# Designing a nanobody against YybR

The target is the putative HTH-type transcriptional regulator YybR, or possibly one domain of it.

Target sequence: MTVAETKVKAAREREEACLTPCPIERGMRIIGGKWKGSILWHLQDGPMRFNELTRQLGGASKKMVDQRLKEMEQQGLVSRHVLSTRPIAVAYEITEFGRSSLAVLDQLRAWAEQHQL

Starting nanobody, numbered sequentially along its chain: QVQLQESGGGLVQAGGSLRLSCAASGRDVKIYTSGWFRKAPGKEREFVAAIGLRRGITYYADSVKGRFAFSRDNAKNTVYLQMNSLKPEDTAVYYCVADNLAILSMYREEDFAYWGQGTQVTVSS

Here is the predicted structure of the unmutated complex.
């Protein structure tokens, strides 16, 4: 690879980085919003039935929790397990990717408590 | 497949203490909740206590709260139920239970996939 080809590649890579959202914004698109952090937090205890998870969230409707879980499954934060089909029963489990966010969520919790937010 | 092995039952005088043990064994199944149910003569099985195995959060039936306490030895995959201030009404067969889901509320018999054979606890007056 010539010096000229190396310079063009580096400039293109730098330009592409400038066109992407910053890492904080990319992270907030994944773990931000109502209920997602709480869902991840409660799933740290292990796989949990949908009704158990809804009980732990308090104040959240089943429809809202279901919608968030569908988003989180698509984002790779949780996996869905069918326990039975007649009647339908499902459990959700935090993925390794979802679990990697728990340290960030714990720091956010501590910051919020420290500042009485 | 998970197998639960109970030990520590027996006969004790009222006011006395016993420690029940429950060791879990088996391959390829993680256990996230463990607990105890009991069956007294002429009564339905009832919930006694549960522990969430990830964080060690414990729950107790009102009838045993303050008298019974969980502990565990993670290296041995064993949970313990220390039973203090025992009363004749604590006389029952005690069943160790476990499940491969996290259960943090509303502990019912049908919520637990794995059951031990039971150990008899008899409290004489």
């Amino acid at each position: 690879m010539t010096v000229a080809e190396t310079k063009v590649k580096a400039a293109r890579e730098r330009e592409e980085a400038c066109l992407t959202p910053c890492p904080i914004e990319r992270g907030m698109r994944i773990i931000g919003g109502k209920w997602k952090g709480s869902i991840l937090w409660h799933l740290q205890d292990g796989p949990m039935r949908f009704n158990e998870l809804t009980r732990q969230l308090g104040g959240a409707s089943k429809k809202m929790v279901d919608q968030r879980l569908k988003e989180m499954e698509q984002q790779g934060l949780v996996s869905r397990h069918v326990l039975s089909t007649r009647p339908i029963a499902v459990a959700y489990e935090i993925t390794e990717f979802g679990r990697s966010s728990l340290a960030v969520l714990d720091q956010l919790r501590a910051w919020a408590e420290q500042h009485q937010l | 497949q998970v197998q639960l092995q109970e030990s520590g039952g027996g006969l004790v005088q009222a006011g006395g203490s016993l420690r029940l043990s429950c060791a879990a064994s088996g391959r390829d199944v993680k256990i996230y909740t463990s607990g105890w149910f009991r069956k007294a003569p002429g009564k339905e099985r009832e919930f006694v206590a549960a522990i969430g195995l990830r964080r060690g959060i414990t729950y107790y039936a009102d009838s045993v709260k303050g008298r019974f306490a969980f502990s565990r030895d993670n290296a041995k995959n064993t949970v313990y139920l220390q039973m203090n201030s025992l009363k004749p009404e604590d006389t029952a067969v005690y069943y160790c239970v476990a499940d491969n889901l996290a259960i943090l509320s509303m502990y019912r018999e049908e919520d637990f996939a794995y059951w031990g054979q039971g150990t008899q606890v008899t409290v004489s007056s």

All structures and binding changes here are computed predictions, not measurements.

## The CDR3 loop

The first candidate carries p.Leu104Thr. The binder's Leu104 rests against target Met48 and Gln56, and its backbone hydrogen-bonds to target Glu52. Once the mutation is made, the predicted interaction is undermined, so leucine stays. The candidate cannot be placed reliably, but threonine may be too short to cover the same surface.

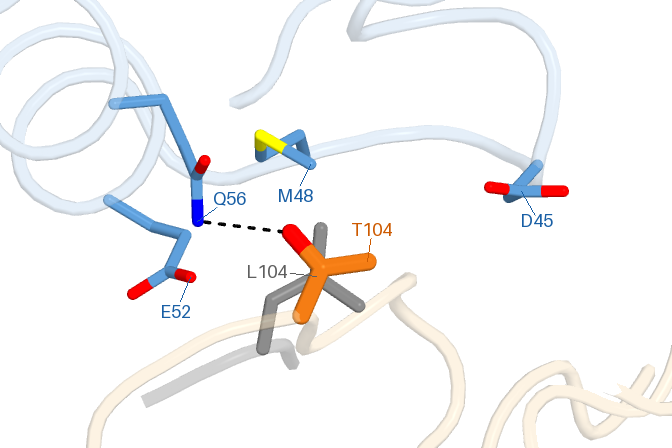
The p.Leu104Thr site near target Met48, Glu52 and Gln56, with the old side chain gray, the new one orange and target residues blue. Here and below, any dashes link polar atoms that lie close in one sampled model; a bond that most other predictions lack is treated as absent in the text.

Next door, p.Ser105Gly removes a serine that hydrogen-bonds to target Glu52 and Arg55. With glycine introduced, predicted affinity falls, and serine is retained. The modelled arrangement is uncertain, though losing the hydroxyl and loosening the backbone are both plausible costs.

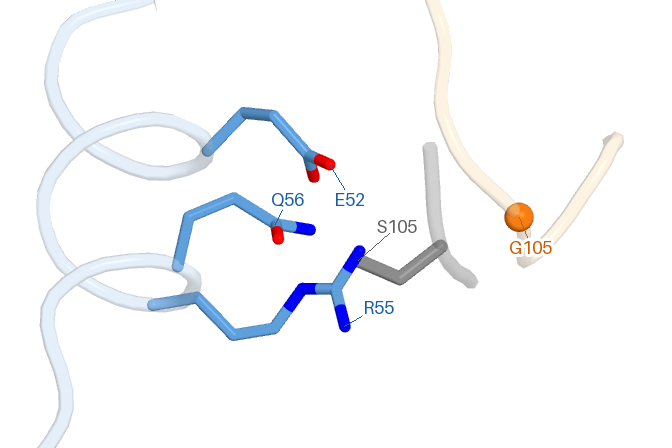
The p.Ser105Gly site with target Glu52, Arg55 and Gln56.

The binder's Ala102 lies against target Asp45, Gly46 and Met48, and forms a backbone-to-backbone hydrogen bond with target Pro47. For the p.Ala102Val variant, predicted affinity stays about level, so the starting design remains the best design so far. Valine keeps these contacts, while the binder's Arg54 gains a hydrogen bond to the target's Gln44 backbone and the binder's Arg55 settles against Asp45. A little extra bulk seems to be tolerated without reward.

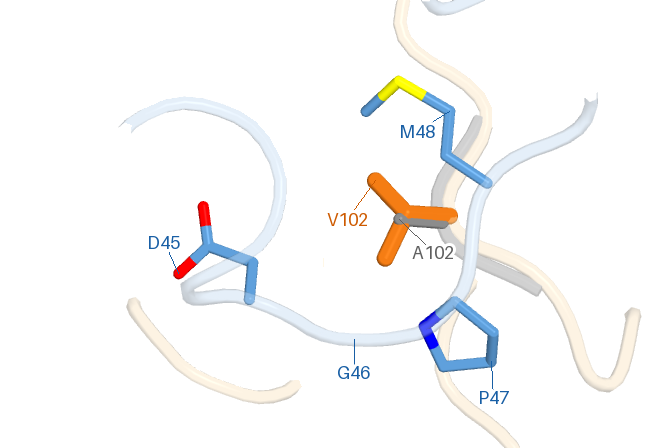
The p.Ala102Val site with target Asp45, Gly46, Pro47 and Met48.

The mutation p.Tyr107Phe removes a hydroxyl from a binder residue that has no persistent contact with the target. It likely favors complex formation, and this candidate becomes the best design so far. Phenylalanine makes no lasting contact either, and the binder's Leu101 loses touch with target Ala91. The contacts do not explain the gain.

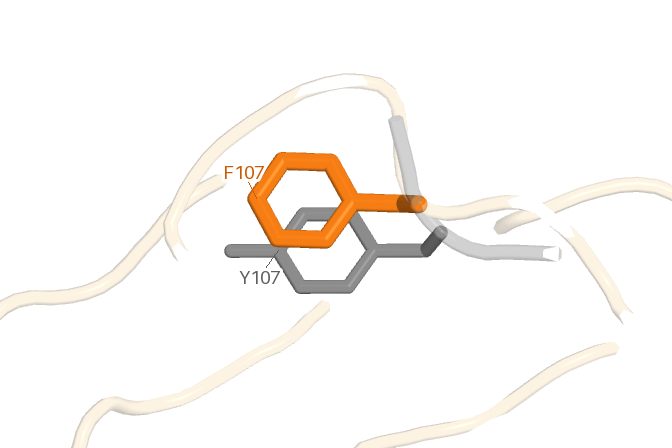
The p.Tyr107Phe site, with no target residue near enough to draw.

## CDR2 and CDR3 near target Asp45

The next candidate combines p.Arg54Lys and p.Arg55Glu in CDR2. The binder's Arg54 touches target Asp45 but sits near the positive charge of target Arg99. The binder's Arg55 lies against target Gln44 and forms a salt bridge with Asp45. Relative to the best design so far, this candidate probably binds far worse, and both mutations are dropped. No dependable structure emerges. Glutamate facing aspartate would turn attraction into repulsion, although the pair cannot apportion the blame.

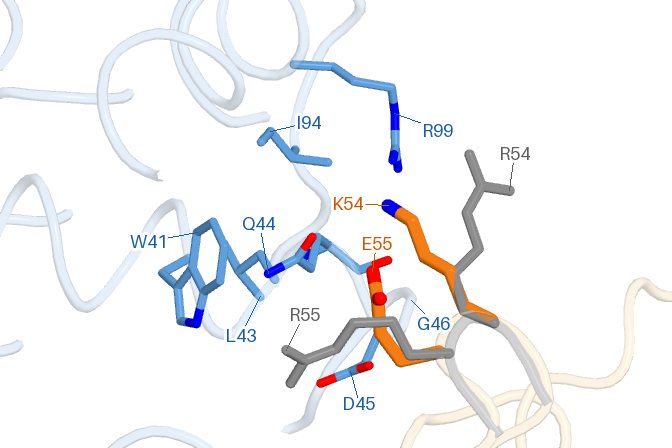
The p.Arg54Lys and p.Arg55Glu variant laid onto the earlier pose, near target Gln44, Asp45 and Arg99.

In CDR3, p.Leu104Ser replaces a leucine that now touches target Asp45 as well as Met48 and Gln56, with its backbone bonded to Glu52. Once serine is in place, the modelled interaction is weakened, so leucine stays. Serine hydrogen-bonds to Glu52 but gives up the packing, and the binder's Ser105 loses its bond to target Arg55. As with threonine, a short side chain seems to leave too much uncovered.

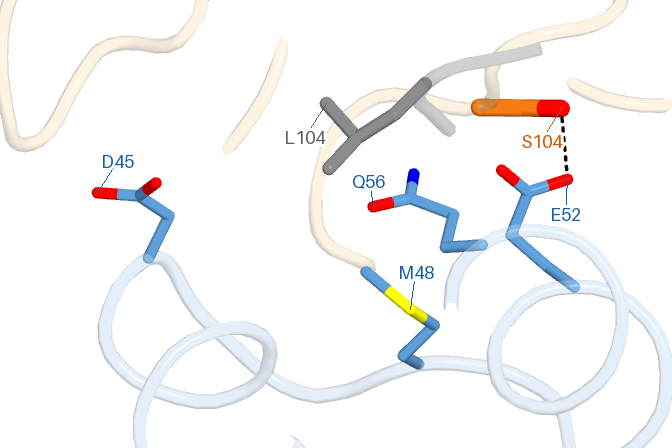
The p.Leu104Ser site with target Asp45, Met48, Glu52 and Gln56.

Now p.Arg54Trp and p.Leu104Lys come together, replacing the arginine beside target Asp45 and Arg99 and the leucine against target Asp45, Met48 and Gln56. With both introduced, predicted affinity rises, and the pair is carried forward.

Trp54 lies against target Gln44, Asp45 and Arg99 and hydrogen-bonds to the Gln44 backbone, with no positive charge to repel Arg99. Lys104 keeps leucine's contacts, adds a salt bridge to Asp45, and hydrogen-bonds to target His42, including its backbone. Lysine's hydrocarbon stem can pack much as leucine does while its charged tip reaches polar partners. Either mutation, or both, could account for the gain.

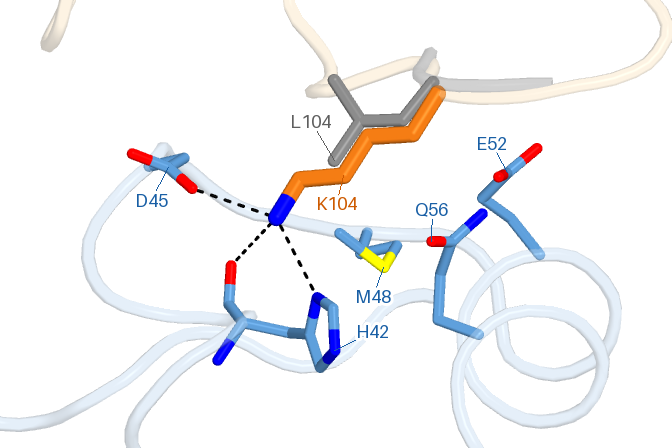
The p.Leu104Lys site with target His42, Asp45, Met48, Glu52 and Gln56.

## Around target Pro47

In CDR1, p.Tyr32Arg replaces a ring that rests on target Gly46 and Pro47. For this variant, predicted affinity falls steeply, and tyrosine is kept. The candidate has no trustworthy placement. Aromatic rings often sit well against proline and exposed backbone, and a flexible, charged arginine may be a poor match for that surface.

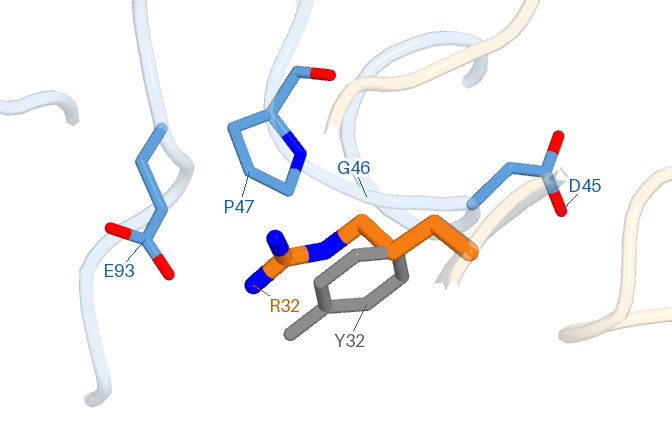
The p.Tyr32Arg variant laid onto the earlier pose, near target Gly46, Pro47 and Glu93.

The following candidate pairs p.Asn100Val with p.Leu101Asp. The binder's Asn100 only grazes target Pro47, whereas Leu101 sits against Pro47 and Arg49. The pair likely disfavors complex formation strongly, and neither mutation is kept. Its contacts cannot be read with confidence. Aspartate might in principle pair with Arg49, but it sacrifices leucine's nonpolar surface and is costly to strip of water. The valine could also contribute.

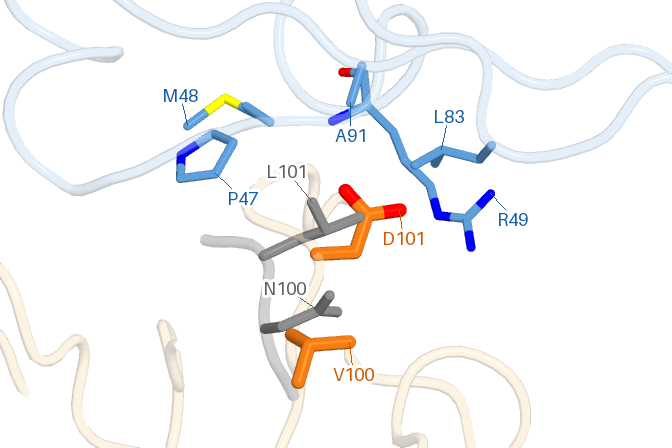
The p.Asn100Val and p.Leu101Asp variant laid onto the earlier pose, near target Pro47, Arg49 and Leu83.

Another pair is p.Tyr32Trp with p.Arg108Phe. The binder's Tyr32 covers target Gly46 and Pro47, while its Arg108 lies near the similarly charged target Arg55. Relative to the best design so far, the candidate probably binds much worse and is set aside. Its position on the target is unresolved. The larger tryptophan may not fit, or Arg108 may support the binder's loop despite the nearby charge; the two effects cannot be separated.

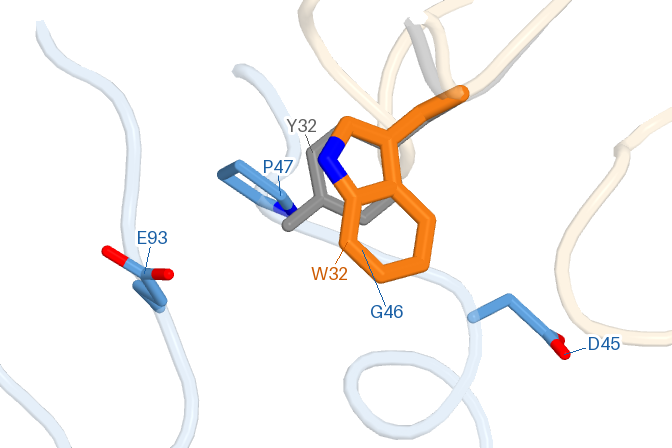
The p.Tyr32Trp site laid onto the earlier pose, near target Gly46, Pro47 and Glu93.

## Beside target Glu52 and Arg55

The mutation p.Ser105Gly returns, now in the design carrying Trp54, Lys104 and Phe107. Serine still hydrogen-bonds to target Glu52 and Arg55. Once it is replaced, the predicted interaction is again undermined, and serine stays. Glycine preserves only the backbone bond to Glu52, which suggests that the hydroxyl's bonds matter.

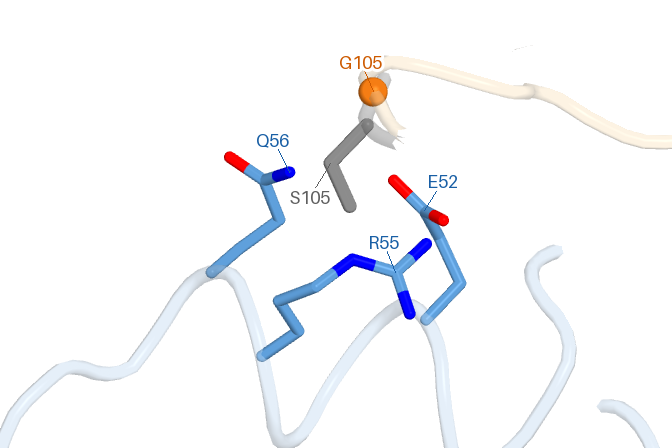
The p.Ser105Gly site in this later design, with target Glu52, Arg55 and Gln56.

With p.Ser105Asp, the hydroxyl linking those same two target residues becomes a carboxylate. With this charge introduced, predicted affinity falls, so serine is again retained. Aspartate keeps the backbone bond, forms a salt bridge with target Arg55 and hydrogen-bonds to target Gln56, while the binder's Leu101 regains target Ala91. However, the new charge sits close to negative Glu52, and repulsion may outweigh the additions. A hydroxyl can both donate and accept hydrogen bonds, which suits a site between opposite charges.

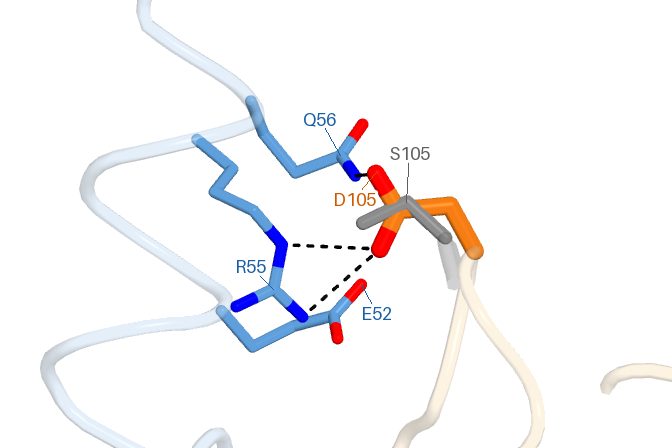
The p.Ser105Asp site with target Glu52, Arg55 and Gln56.

## Back at target Asp45

On its own, p.Arg55Asp reverses the charge of the binder residue that touches target Gln44 and forms a salt bridge with Asp45. For this variant, predicted affinity drops sharply, and arginine is kept. No reliable complex is obtained. Together with the earlier glutamate candidate, this suggests that an acid here forfeits the salt bridge and repels Asp45.

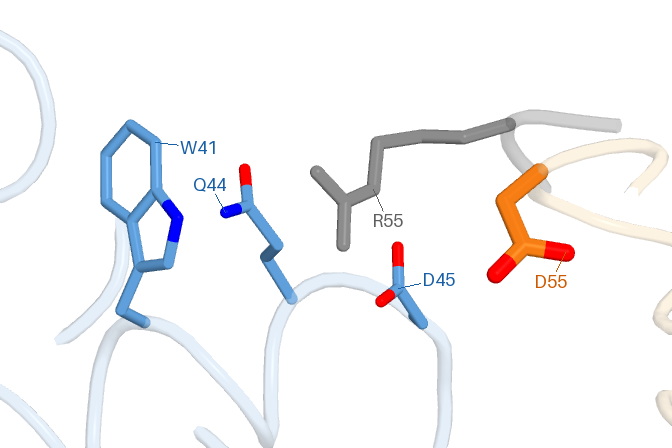
The p.Arg55Asp site with target Trp41, Gln44 and Asp45.

Also in CDR2, p.Gly52Leu adds a side chain where the binder's glycine makes no consistent target contact. It likely favors complex formation, making this candidate the best design so far. Leu52 now rests against target Asp45, and plausibly fills empty space without displacing the salt bridges there.

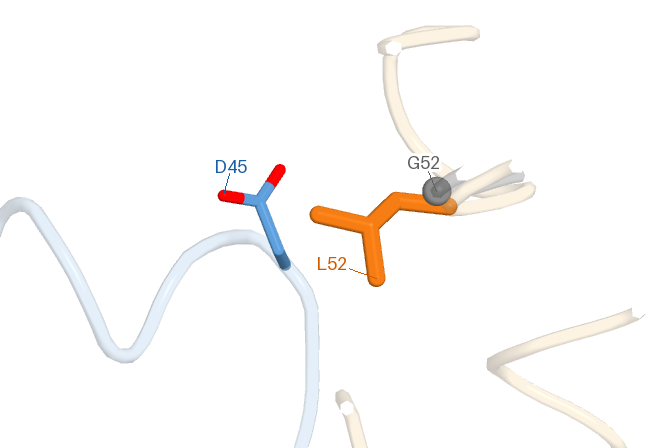
The p.Gly52Leu site with target Asp45.

The mutation p.Lys104Ile replaces the binder lysine that bonds to target His42, Asp45 and Glu52 and lies along Met48 and Gln56. Relative to the best design so far, it probably binds far worse, so lysine stays. The resulting placement is doubtful. Isoleucine cannot supply a salt bridge or side-chain hydrogen bonds and, like threonine, branches close to the backbone. Reach and a positive tip both appear useful here.

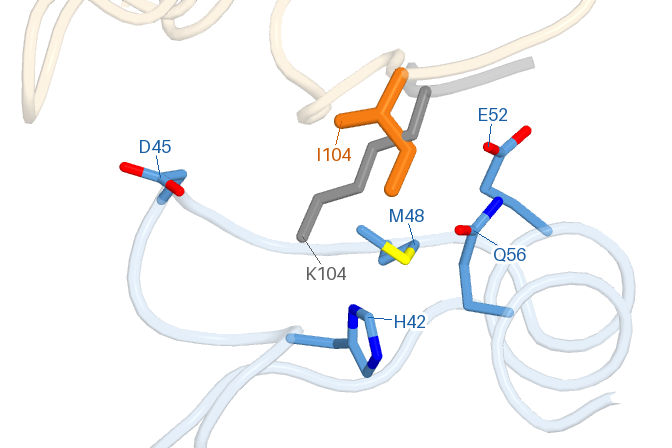
The p.Lys104Ile site with target His42, Asp45, Met48, Glu52 and Gln56.

## CDR3 along the target's loop

The binder's Leu101 now touches target Pro47, Arg49 and Leu83, and p.Leu101Pro swaps it for a compact ring. Once this mutation is made, the predicted interaction is severely undermined, and leucine is retained. The modelled complex is too uncertain to interpret. Like aspartate, proline offers less nonpolar reach, and its rigidity may also distort the neighboring backbone.

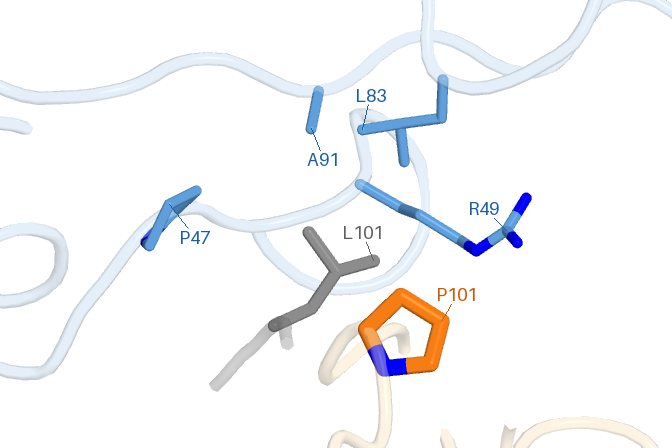
The p.Leu101Pro variant laid onto the earlier pose, near target Pro47, Arg49 and Leu83.

The mutation p.Ala102Tyr enlarges the binder residue that sits against target Asp45 and Gly46 and shares a backbone hydrogen bond with Pro47. With tyrosine introduced, predicted affinity falls steeply, so alanine stays. No convincing binding arrangement is found. Valine was tolerated in the starting design, but a full aromatic ring probably exceeds the space available.

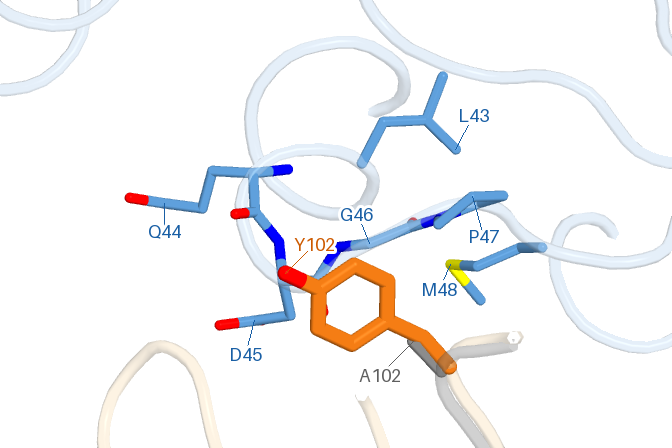
The p.Ala102Tyr variant laid onto the earlier pose, near target Asp45, Gly46, Pro47 and Met48.

## The whole interface

The best design overall carries p.Gly52Leu, p.Arg54Trp, p.Leu104Lys and p.Tyr107Phe. It is predicted to bind far better than the starting nanobody, and its interface is modelled with confidence.

Final sequence: QVQLQESGGGLVQAGGSLRLSCAASGRDVKIYTSGWFRKAPGKEREFVAAILLWRGITYYADSVKGRFAFSRDNAKNTVYLQMNSLKPEDTAVYYCVADNLAIKSMFREEDFAYWGQGTQVTVSS

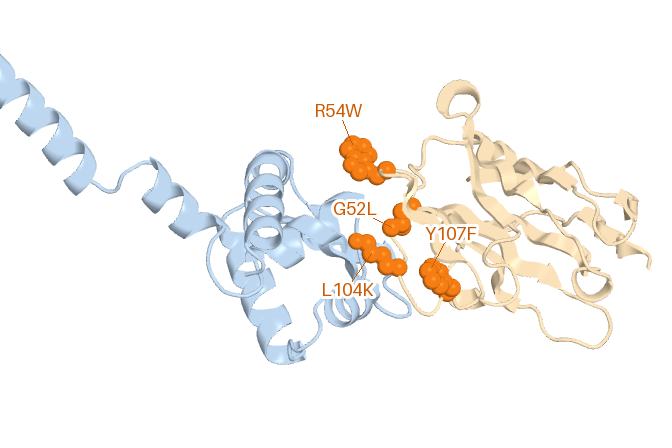
The final complex, with the target pale blue, the binder pale orange and side chains that differ from the start as orange spheres.

The predictions favor surrounding target Asp45 with positive charge and close packing. Binder Arg55 and the long Lys104 supply the salt bridges, Leu52 adds nonpolar contact, and aromatic Trp54 extends toward target Gln44 and Arg99, though its benefit was never isolated.

Along the target's Gly46–Arg49 loop, they favor tyrosine at binder position 32, nonpolar leucine at 101, and a small residue at 102 that preserves the backbone bond to Pro47. Between target Glu52 and Arg55, they favor serine's neutral hydroxyl at 105. Phenylalanine is preferred at 107 for reasons the contacts do not reveal.

On the same predictions, the binder should avoid arginine at 32, acids at 55, proline at 101, a large ring at 102, short or beta-branched side chains at 104, and glycine or aspartate at 105.